# Reshaping a minibinder for a phosphotyrosine phosphatase domain

The surface in question belongs to a phosphotyrosine protein phosphatase I domain-containing protein from a Caldilineaceae bacterium. It consists largely of loops, bordered by short stretches of helix, and it mixes acidic, basic and hydrophobic side chains.

Target sequence: MPSLLFVCTANRIRSPLAEYLFRSKLKQQADLDPADVWQIESAGTWAQPDRPPMASAMSVAAQYGMDISSHRSRSVDAVDLNRFDLILTMETSQRDALRSEFPSAADRIYTLAEAATGFAYDIDDPIGRSDAVFHRTLVQLDDLLDQGWERLNRAAVYFSSRGEEDV

Starting binder, 84 residues: QEDEERQELMRLAHKVFAEMSPEEMREYRRRYQEYYEENEDEFEDDESEERTMYDFYRRMIEEYLEKNGGDDEDFYKLYKKLNQ

Predicted starting complex, target first:
Amino acid sequence: MPSLLFVCTANRIRSPLAEYLFRSKLKQQADLDPADVWQIESAGTWAQPDRPPMASAMSVAAQYGMDISSHRSRSVDAVDLNRFDLILTMETSQRDALRSEFPSAADRIYTLAEAATGFAYDIDDPIGRSDAVFHRTLVQLDDLLDQGWERLNRAAVYFSSRGEEDV
Amino acid sequence: QEDEERQELMRLAHKVFAEMSPEEMREYRRRYQEYYEENEDEFEDDESEERTMYDFYRRMIEEYLEKNGGDDEDFYKLYKKLNQ
Repeated sequence: MPSLLFVCTANRIRSPLAEYLFRSKLKQQADLDPADVWQIESAGTWAQPDRPPMASAMSVAAQYGMDISSHRSRSVDAVDLNRFDLILTMETSQRDALRSEFPSAADRIYTLAEAATGFAYDIDDPIGRSDAVFHRTLVQLDDLLDQGWERLNRAAVYFSSRGEEDV
Repeated sequence: QEDEERQELMRLAHKVFAEMSPEEMREYRRRYQEYYEENEDEFEDDESEERTMYDFYRRMIEEYLEKNGGDDEDFYKLYKKLNQ
């Protein structure tokens, strides 16, 4: 069963939006609840524990028909990165820092953009910006997940199968 | 203008994060957790949390540059610009 971890800074905007978007897209493709098939989670490189999403993130998610209000933030230190098949960061600096910090997982850590399209670039943090910027960030995440859907699924399944062989 | 300063601060913070050893990263994360817990009761809305996060990032950058300032003059110049 494939497992994905989305990572941003605070785990209150970009990574929970990506997490819920991914679940929503899986649900559209399957007769089963995505939680029964895949493990999709998120965390932050500089997150406080147990904070709800930012108000603007909840608002733009609601416009997409997503209720992310149950999400609670957590630090990457509170997560065992080794149990995830694919770890997707919003920014190249986050990818590089996590690869250095968690070398046993390094070959499974990529930016979302690079994993989706083959080209690494940053998804900018909308914190402190207008609702229009939050909306553009959500659209950017949505488009990346659509554009890279087959690549992301193949990568997650590949690393999941590799882990099973080692057991 | 504040938006530009915040974006530059975040860029600088992420550069500093990329330079840290794993041990340094874990220590600064632990300190961030403690700092937030010590100030949690006074700041409960999103705006207050944003200010607290940026305040901690400024201190973390300043400390890191003091310890390592000879290694990257560009970080030091950018930091001085952000504090004007």

The target's loops contribute residues such as R12, W46, Q48, R51, M54, E91 and I127, while its helices add A55, D77, A97, S100 and E101. All structures and binding effects here are computed rather than measured, so they may be mistaken.

Each variant is compared with the reference, the best design so far, and every swap is in the binder. The starting design is the first reference, and it cannot be placed reliably on the target.

## Along the binder's helices

Q7R in helix 1 and Y54Q in helix 3 are together predicted to leave binding about the same. One adds a positive charge and the other trades an aromatic ring for an amide. Neither design has a dependable placement, and the reference stays.

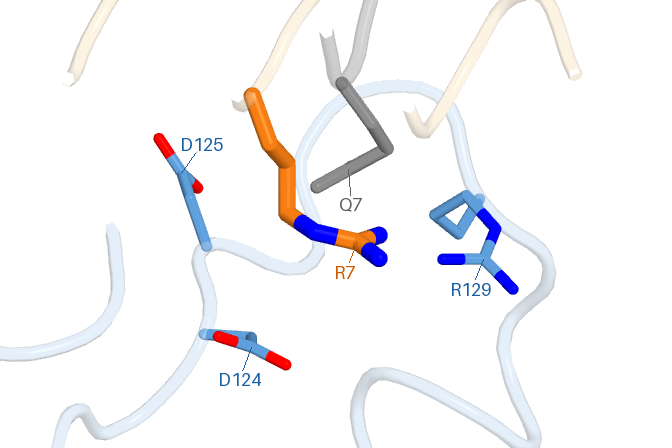
Q7R is shown with target residues D124, D125 and R129, with the old side chain in gray, the new one in orange and the target's residues in blue. Only one of the repeated predictions is pictured each time, with dashes for its possible hydrogen bonds; the text follows the consensus of the predictions, so the two can differ.

Y36H in helix 2, with E49K and E50G in helix 3, is predicted to weaken binding. The variant loses two negative charges, gains a positive one and puts a flexible glycine in a helix. Any of these could matter, but there are no trustworthy contacts to consult.

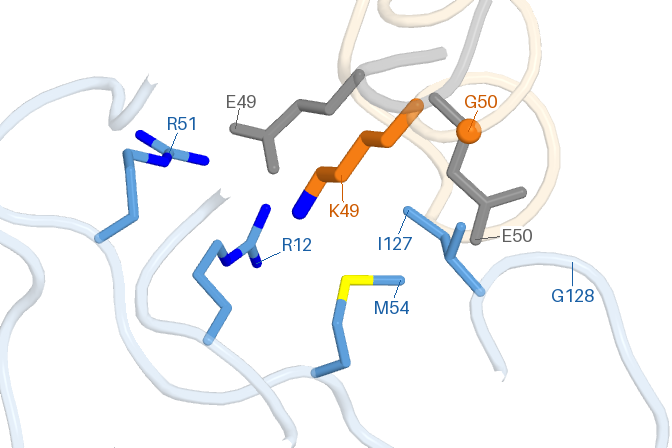
E49K and E50G are shown with target residues R12, R51, M54 and I127.

With F17V in helix 1 and R29S in helix 2, predicted affinity decreases. Both side chains shrink, which may leave less surface for packing, though the binder's position remains too uncertain to tell.

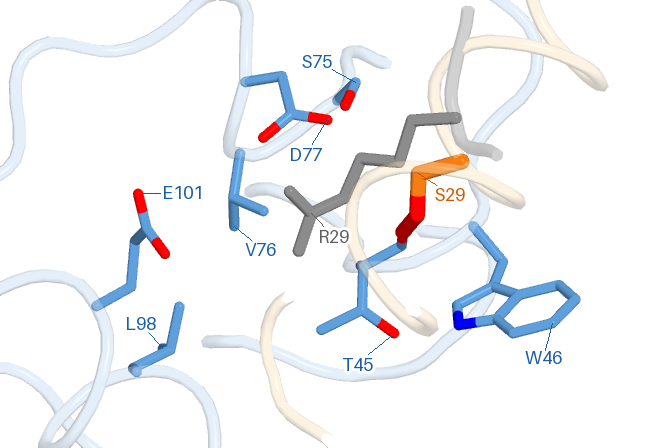
R29S is shown with target residues W46, D77 and E101.

The combination of Q7H, F17L and R26Q is predicted to be harmless, but no improvement. Binder position 17 stays hydrophobic and position 26 gives up its charge. The placement is still unresolved, so the swaps are set aside.

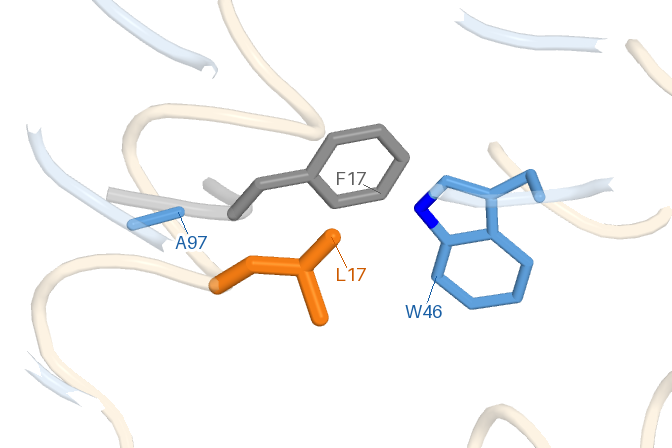
F17L is shown with target residues W46 and A97.

R29Y, Y36H and Y54L are predicted to be harmful as a set. Both variants lacking the binder's R29 have now fared worse, as have both carrying Y36H. Companion swaps and unreliable geometry prevent a verdict on either position.

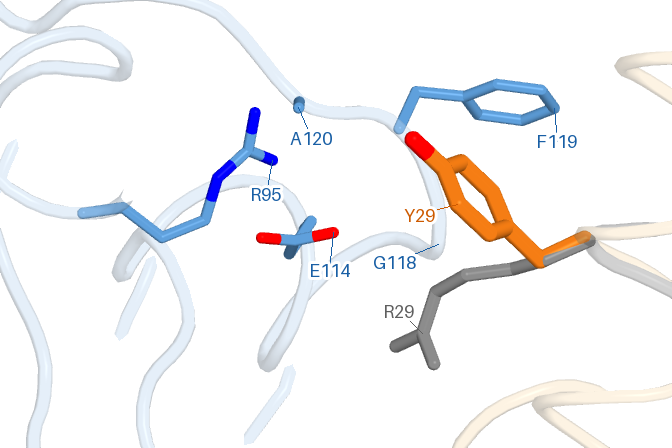
R29Y is shown with target residues R95, E114 and F119, with the old binder laid onto the new pose.

Pairing H14K in helix 1 with Q33P in helix 2 lowers predicted affinity. Proline lacks the backbone NH needed for helical hydrogen bonding, so it is a plausible culprit, although no credible interface is available to check.

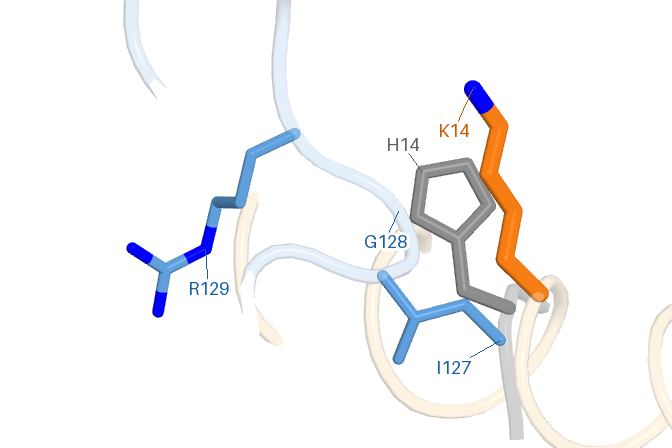
H14K is shown with target residues I127, G128 and R129, with the old binder laid onto the new pose.

P22F in helix 2 and E44R in the loop that follows it are predicted to weaken binding. They add a bulky ring and reverse a charge, and the binder still has no well-defined position. The starting design remains the reference.

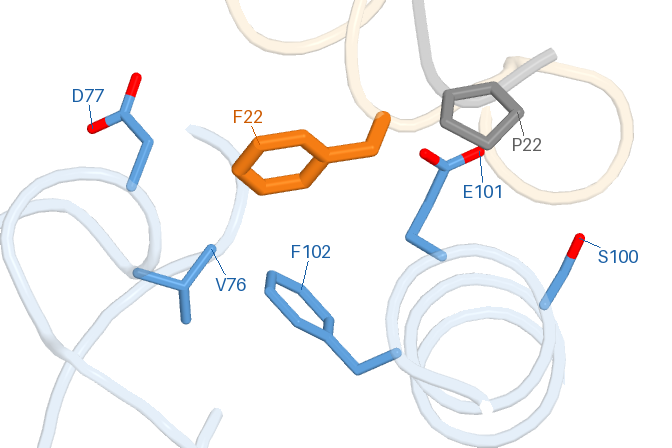
P22F is shown with target residues D77, S100 and E101.

## The binder's first and third helices

With H14K and E49D, predicted affinity increases greatly. A well-defined complex replaces the uncertain one: the binder's K14 forms a salt bridge with the target's E91, and its D49 forms salt bridges with the target's R12 and R51.

Lysine is longer than histidine and more reliably positive, which suits a glutamate partner. Aspartate keeps glutamate's charge on a shorter, less flexible side chain, which may fit better between the arginines. Neither swap is tested alone, and H14K brings no gain when paired with Q33P, so the credit belongs to the pair. Both are carried into the new reference.

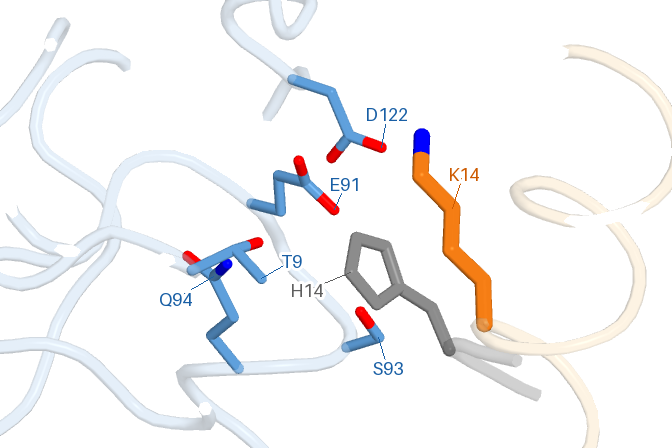
H14K is shown with target residues E91, S93 and D122.

Q7D, F17W and Y28V are predicted to weaken binding severely. In the reference, the binder's F17 and Y28 both rest against the target's W46, while its Q7 only grazes the target's I127 and R129. The variant loses its reliable placement. Enlarging one neighbor of the tryptophan while shrinking another may spoil the fit, though the added charge could also contribute.

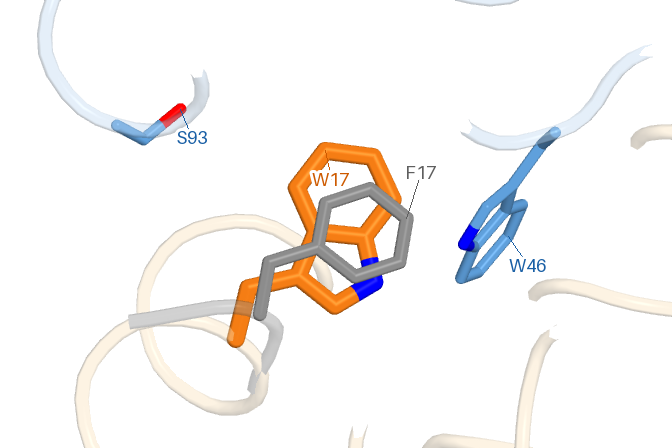
F17W is shown with target residues W46 and S93.

For K14F with Y54F, predicted affinity decreases sharply. The binder's K14 pairs with the target's E91 in the reference, whereas its Y54 has only slight contact with the target's I127. After the swaps, the complex is no longer well defined. Phenylalanine cannot form a salt bridge, making position 14 the likelier cause.

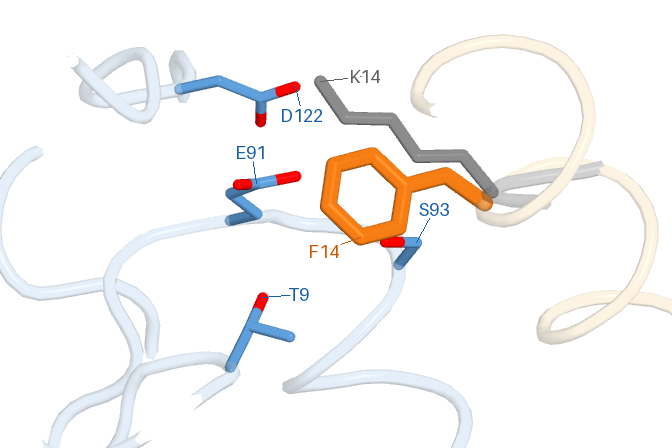
K14F is shown with target residues E91, S93 and D122.

## The target's W46 and E101 patch and its neighboring arginines

R26I and D49N are predicted to be very harmful. The binder's R26 merely brushes the target's E101 in the reference, but its D49 engages both R12 and R51 on the target. The variant cannot be positioned with confidence. Asparagine has nearly the shape of aspartate without the charge, suggesting that the arginines need an acidic partner, although R26I may share the blame.

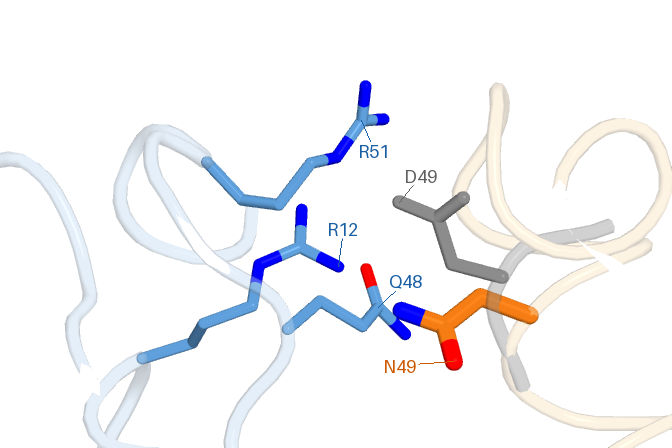
D49N is shown with target residues R12, Q48 and R51.

M25R in helix 2 and F56W in helix 3 are predicted to strengthen binding. The binder's M25 lies against the target's W46 and E101. Arginine gives up the W46 contact, but packs against A97 and E101, hydrogen-bonds to S100 and forms a salt bridge with E101. Its long chain and charged tip seem well suited to this partly acidic patch.

At binder position 56, tryptophan makes less contact with the target's W46 than phenylalanine does. Elsewhere, the binder's R29 trades a backbone hydrogen bond for packing at the target's T45, and the hydrogen bond between its Y32 and the target's Q48 shifts to involve the backbone. The contacts point toward M25R without isolating it, and both swaps join the reference.

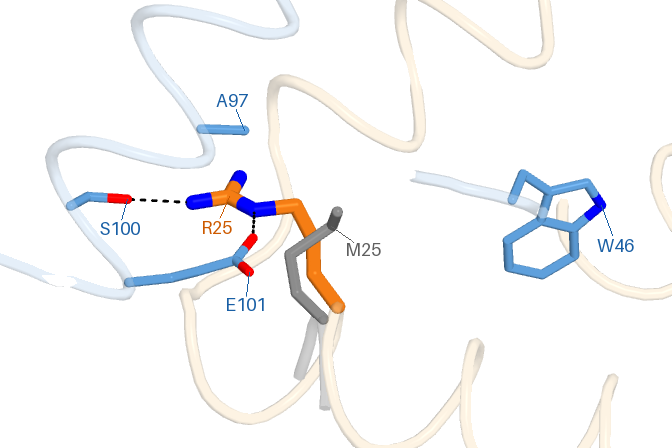
M25R is shown with target residues W46, A97, S100 and E101.

## The edge along the target's R51, M54 and I127

E44D with Y54W leaves predicted affinity essentially unchanged. Either acid at binder position 44 only skims the target's R51. At binder position 54, tyrosine lightly touches the target's I127 and G128, while tryptophan makes no lasting contact.

Hydrogen bonding rearranges nearby, with the binder's Y36 gaining a bond to the target's R51 and its Y32 and D49 adjusting around the target's Q48. These changes bring no net predicted benefit, and the reference stays.

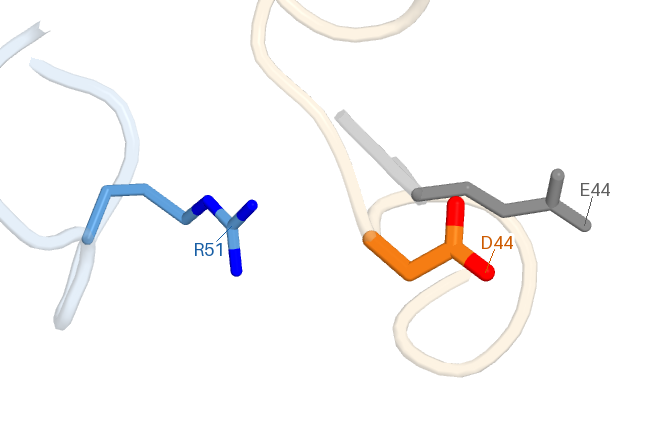
E44D is shown with target residue R51.

Together, F17V, E50I and Y54F are predicted to be helpful. The binder's E50 packs against the target's I127 alone, while isoleucine reaches both I127 and M54. Replacing a charge with a hydrocarbon side chain plausibly suits these two hydrophobic partners.

The binder's V17 keeps the contact that F17 makes with the target's W46, and its F54 remains marginal, just grazing the target's I127. The binder's Q33 gains a hydrogen bond to the backbone of the target's A47, while its F43 loses a backbone hydrogen bond to the target's R51.

All three swaps enter the reference, with E50I the likeliest contributor but not a proven one. F17V and Y54F each appear in an earlier variant that fares worse, showing why a swap should not be judged by its companions.

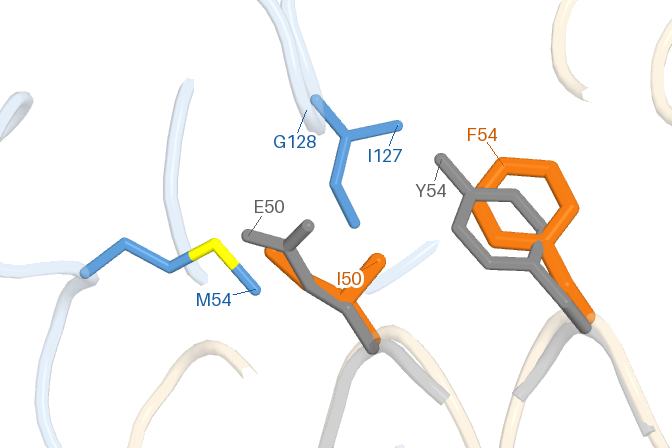
E50I and Y54F are shown with target residues M54, I127 and G128.

D3E in helix 1 and D46E in helix 3 are predicted to be harmless, with no clear gain. Binder position 3 goes from slight contact with the target's G128 to packing and a salt bridge with its R129. Binder position 46 loses its salt bridge with the target's R12, but still packs against M54 and hydrogen-bonds to the backbone of A55. The gain and loss may cancel, and neither swap is kept.

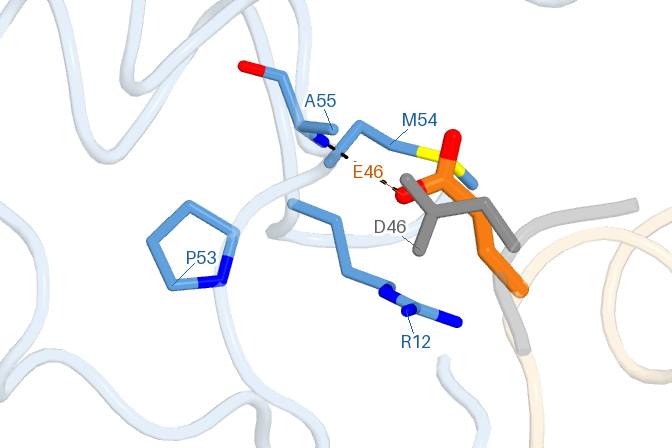
D46E is shown with target residues R12, M54 and A55.

With Q33S and D46V, predicted affinity falls steeply. Serine at binder position 33 loses glutamine's hydrogen bond to the target's A47 backbone and only brushes A47 and P49. Valine at binder position 46 loses the links to the target's R12 and A55, leaving a faint contact with M54.

Since the D46E variant tolerates losing the R12 salt bridge, the lost backbone hydrogen bonds and reduced packing may matter more here. The two swaps cannot be separated, and both are discarded.

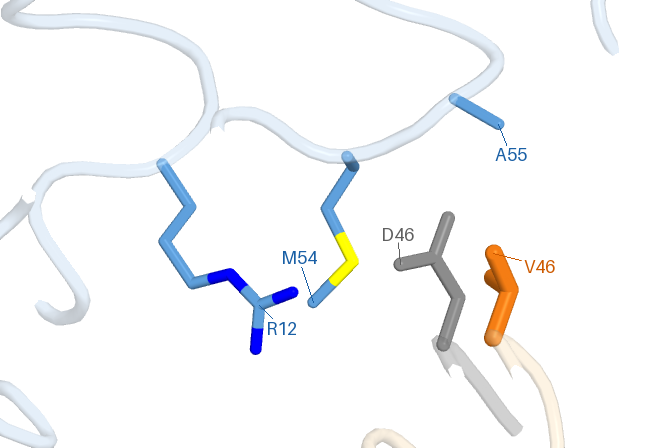
D46V is shown with target residues R12, M54 and A55.

## The assembled interface

The best design overall carries H14K, F17V, M25R, E49D, E50I, Y54F and F56W. It is predicted to bind far more strongly than the start, and its interface is modelled with confidence.

Final binder: QEDEERQELMRLAKKVVAEMSPEERREYRRRYQEYYEENEDEFEDDESDIRTMFDWYRRMIEEYLEKNGGDDEDFYKLYKKLNQ

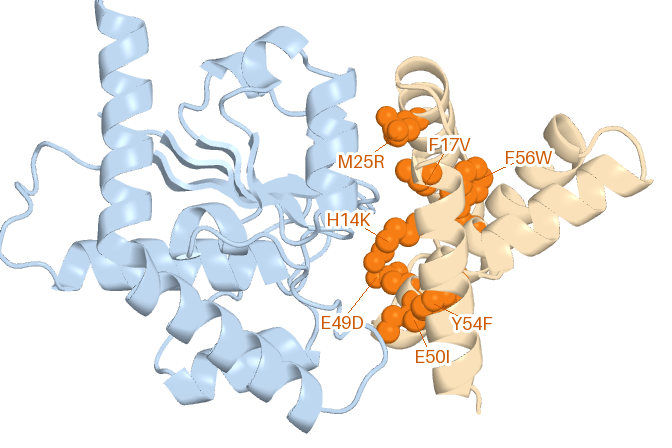
The whole final complex is shown with the target in pale blue, the binder in pale orange and the side chains that differ from the start as orange spheres.

The predictions favor matching charges on both sides of the site. Positive side chains suit binder positions 14, 25 and 29: K14 meets the target's E91, R25 its E101, and R29 its D77 and E101. The target's R12 and R51 favor acidic partners, supplied by the binder's D49, D46 and E44.

Hydrophobic packing completes the modelled fit. The binder's V17, Y28, Y32 and M60 surround the target's W46, its I50 and M53 cover the target's I127, and I50 also reaches the target's M54. Polar groups on the binder's Q33, Y32, Y36 and D46 hydrogen-bond to the target's A47 backbone, Q48, R51 and A55 backbone, respectively.

Although every swap is tested in combination, the predictions argue against removing the charge at binder position 14 or 49, pairing a larger residue at 17 with a smaller one at 28, or stripping the hydrogen bonds from 33 and 46. They give little reason to add bulk at binder position 54, which stays at the fringe of the interface.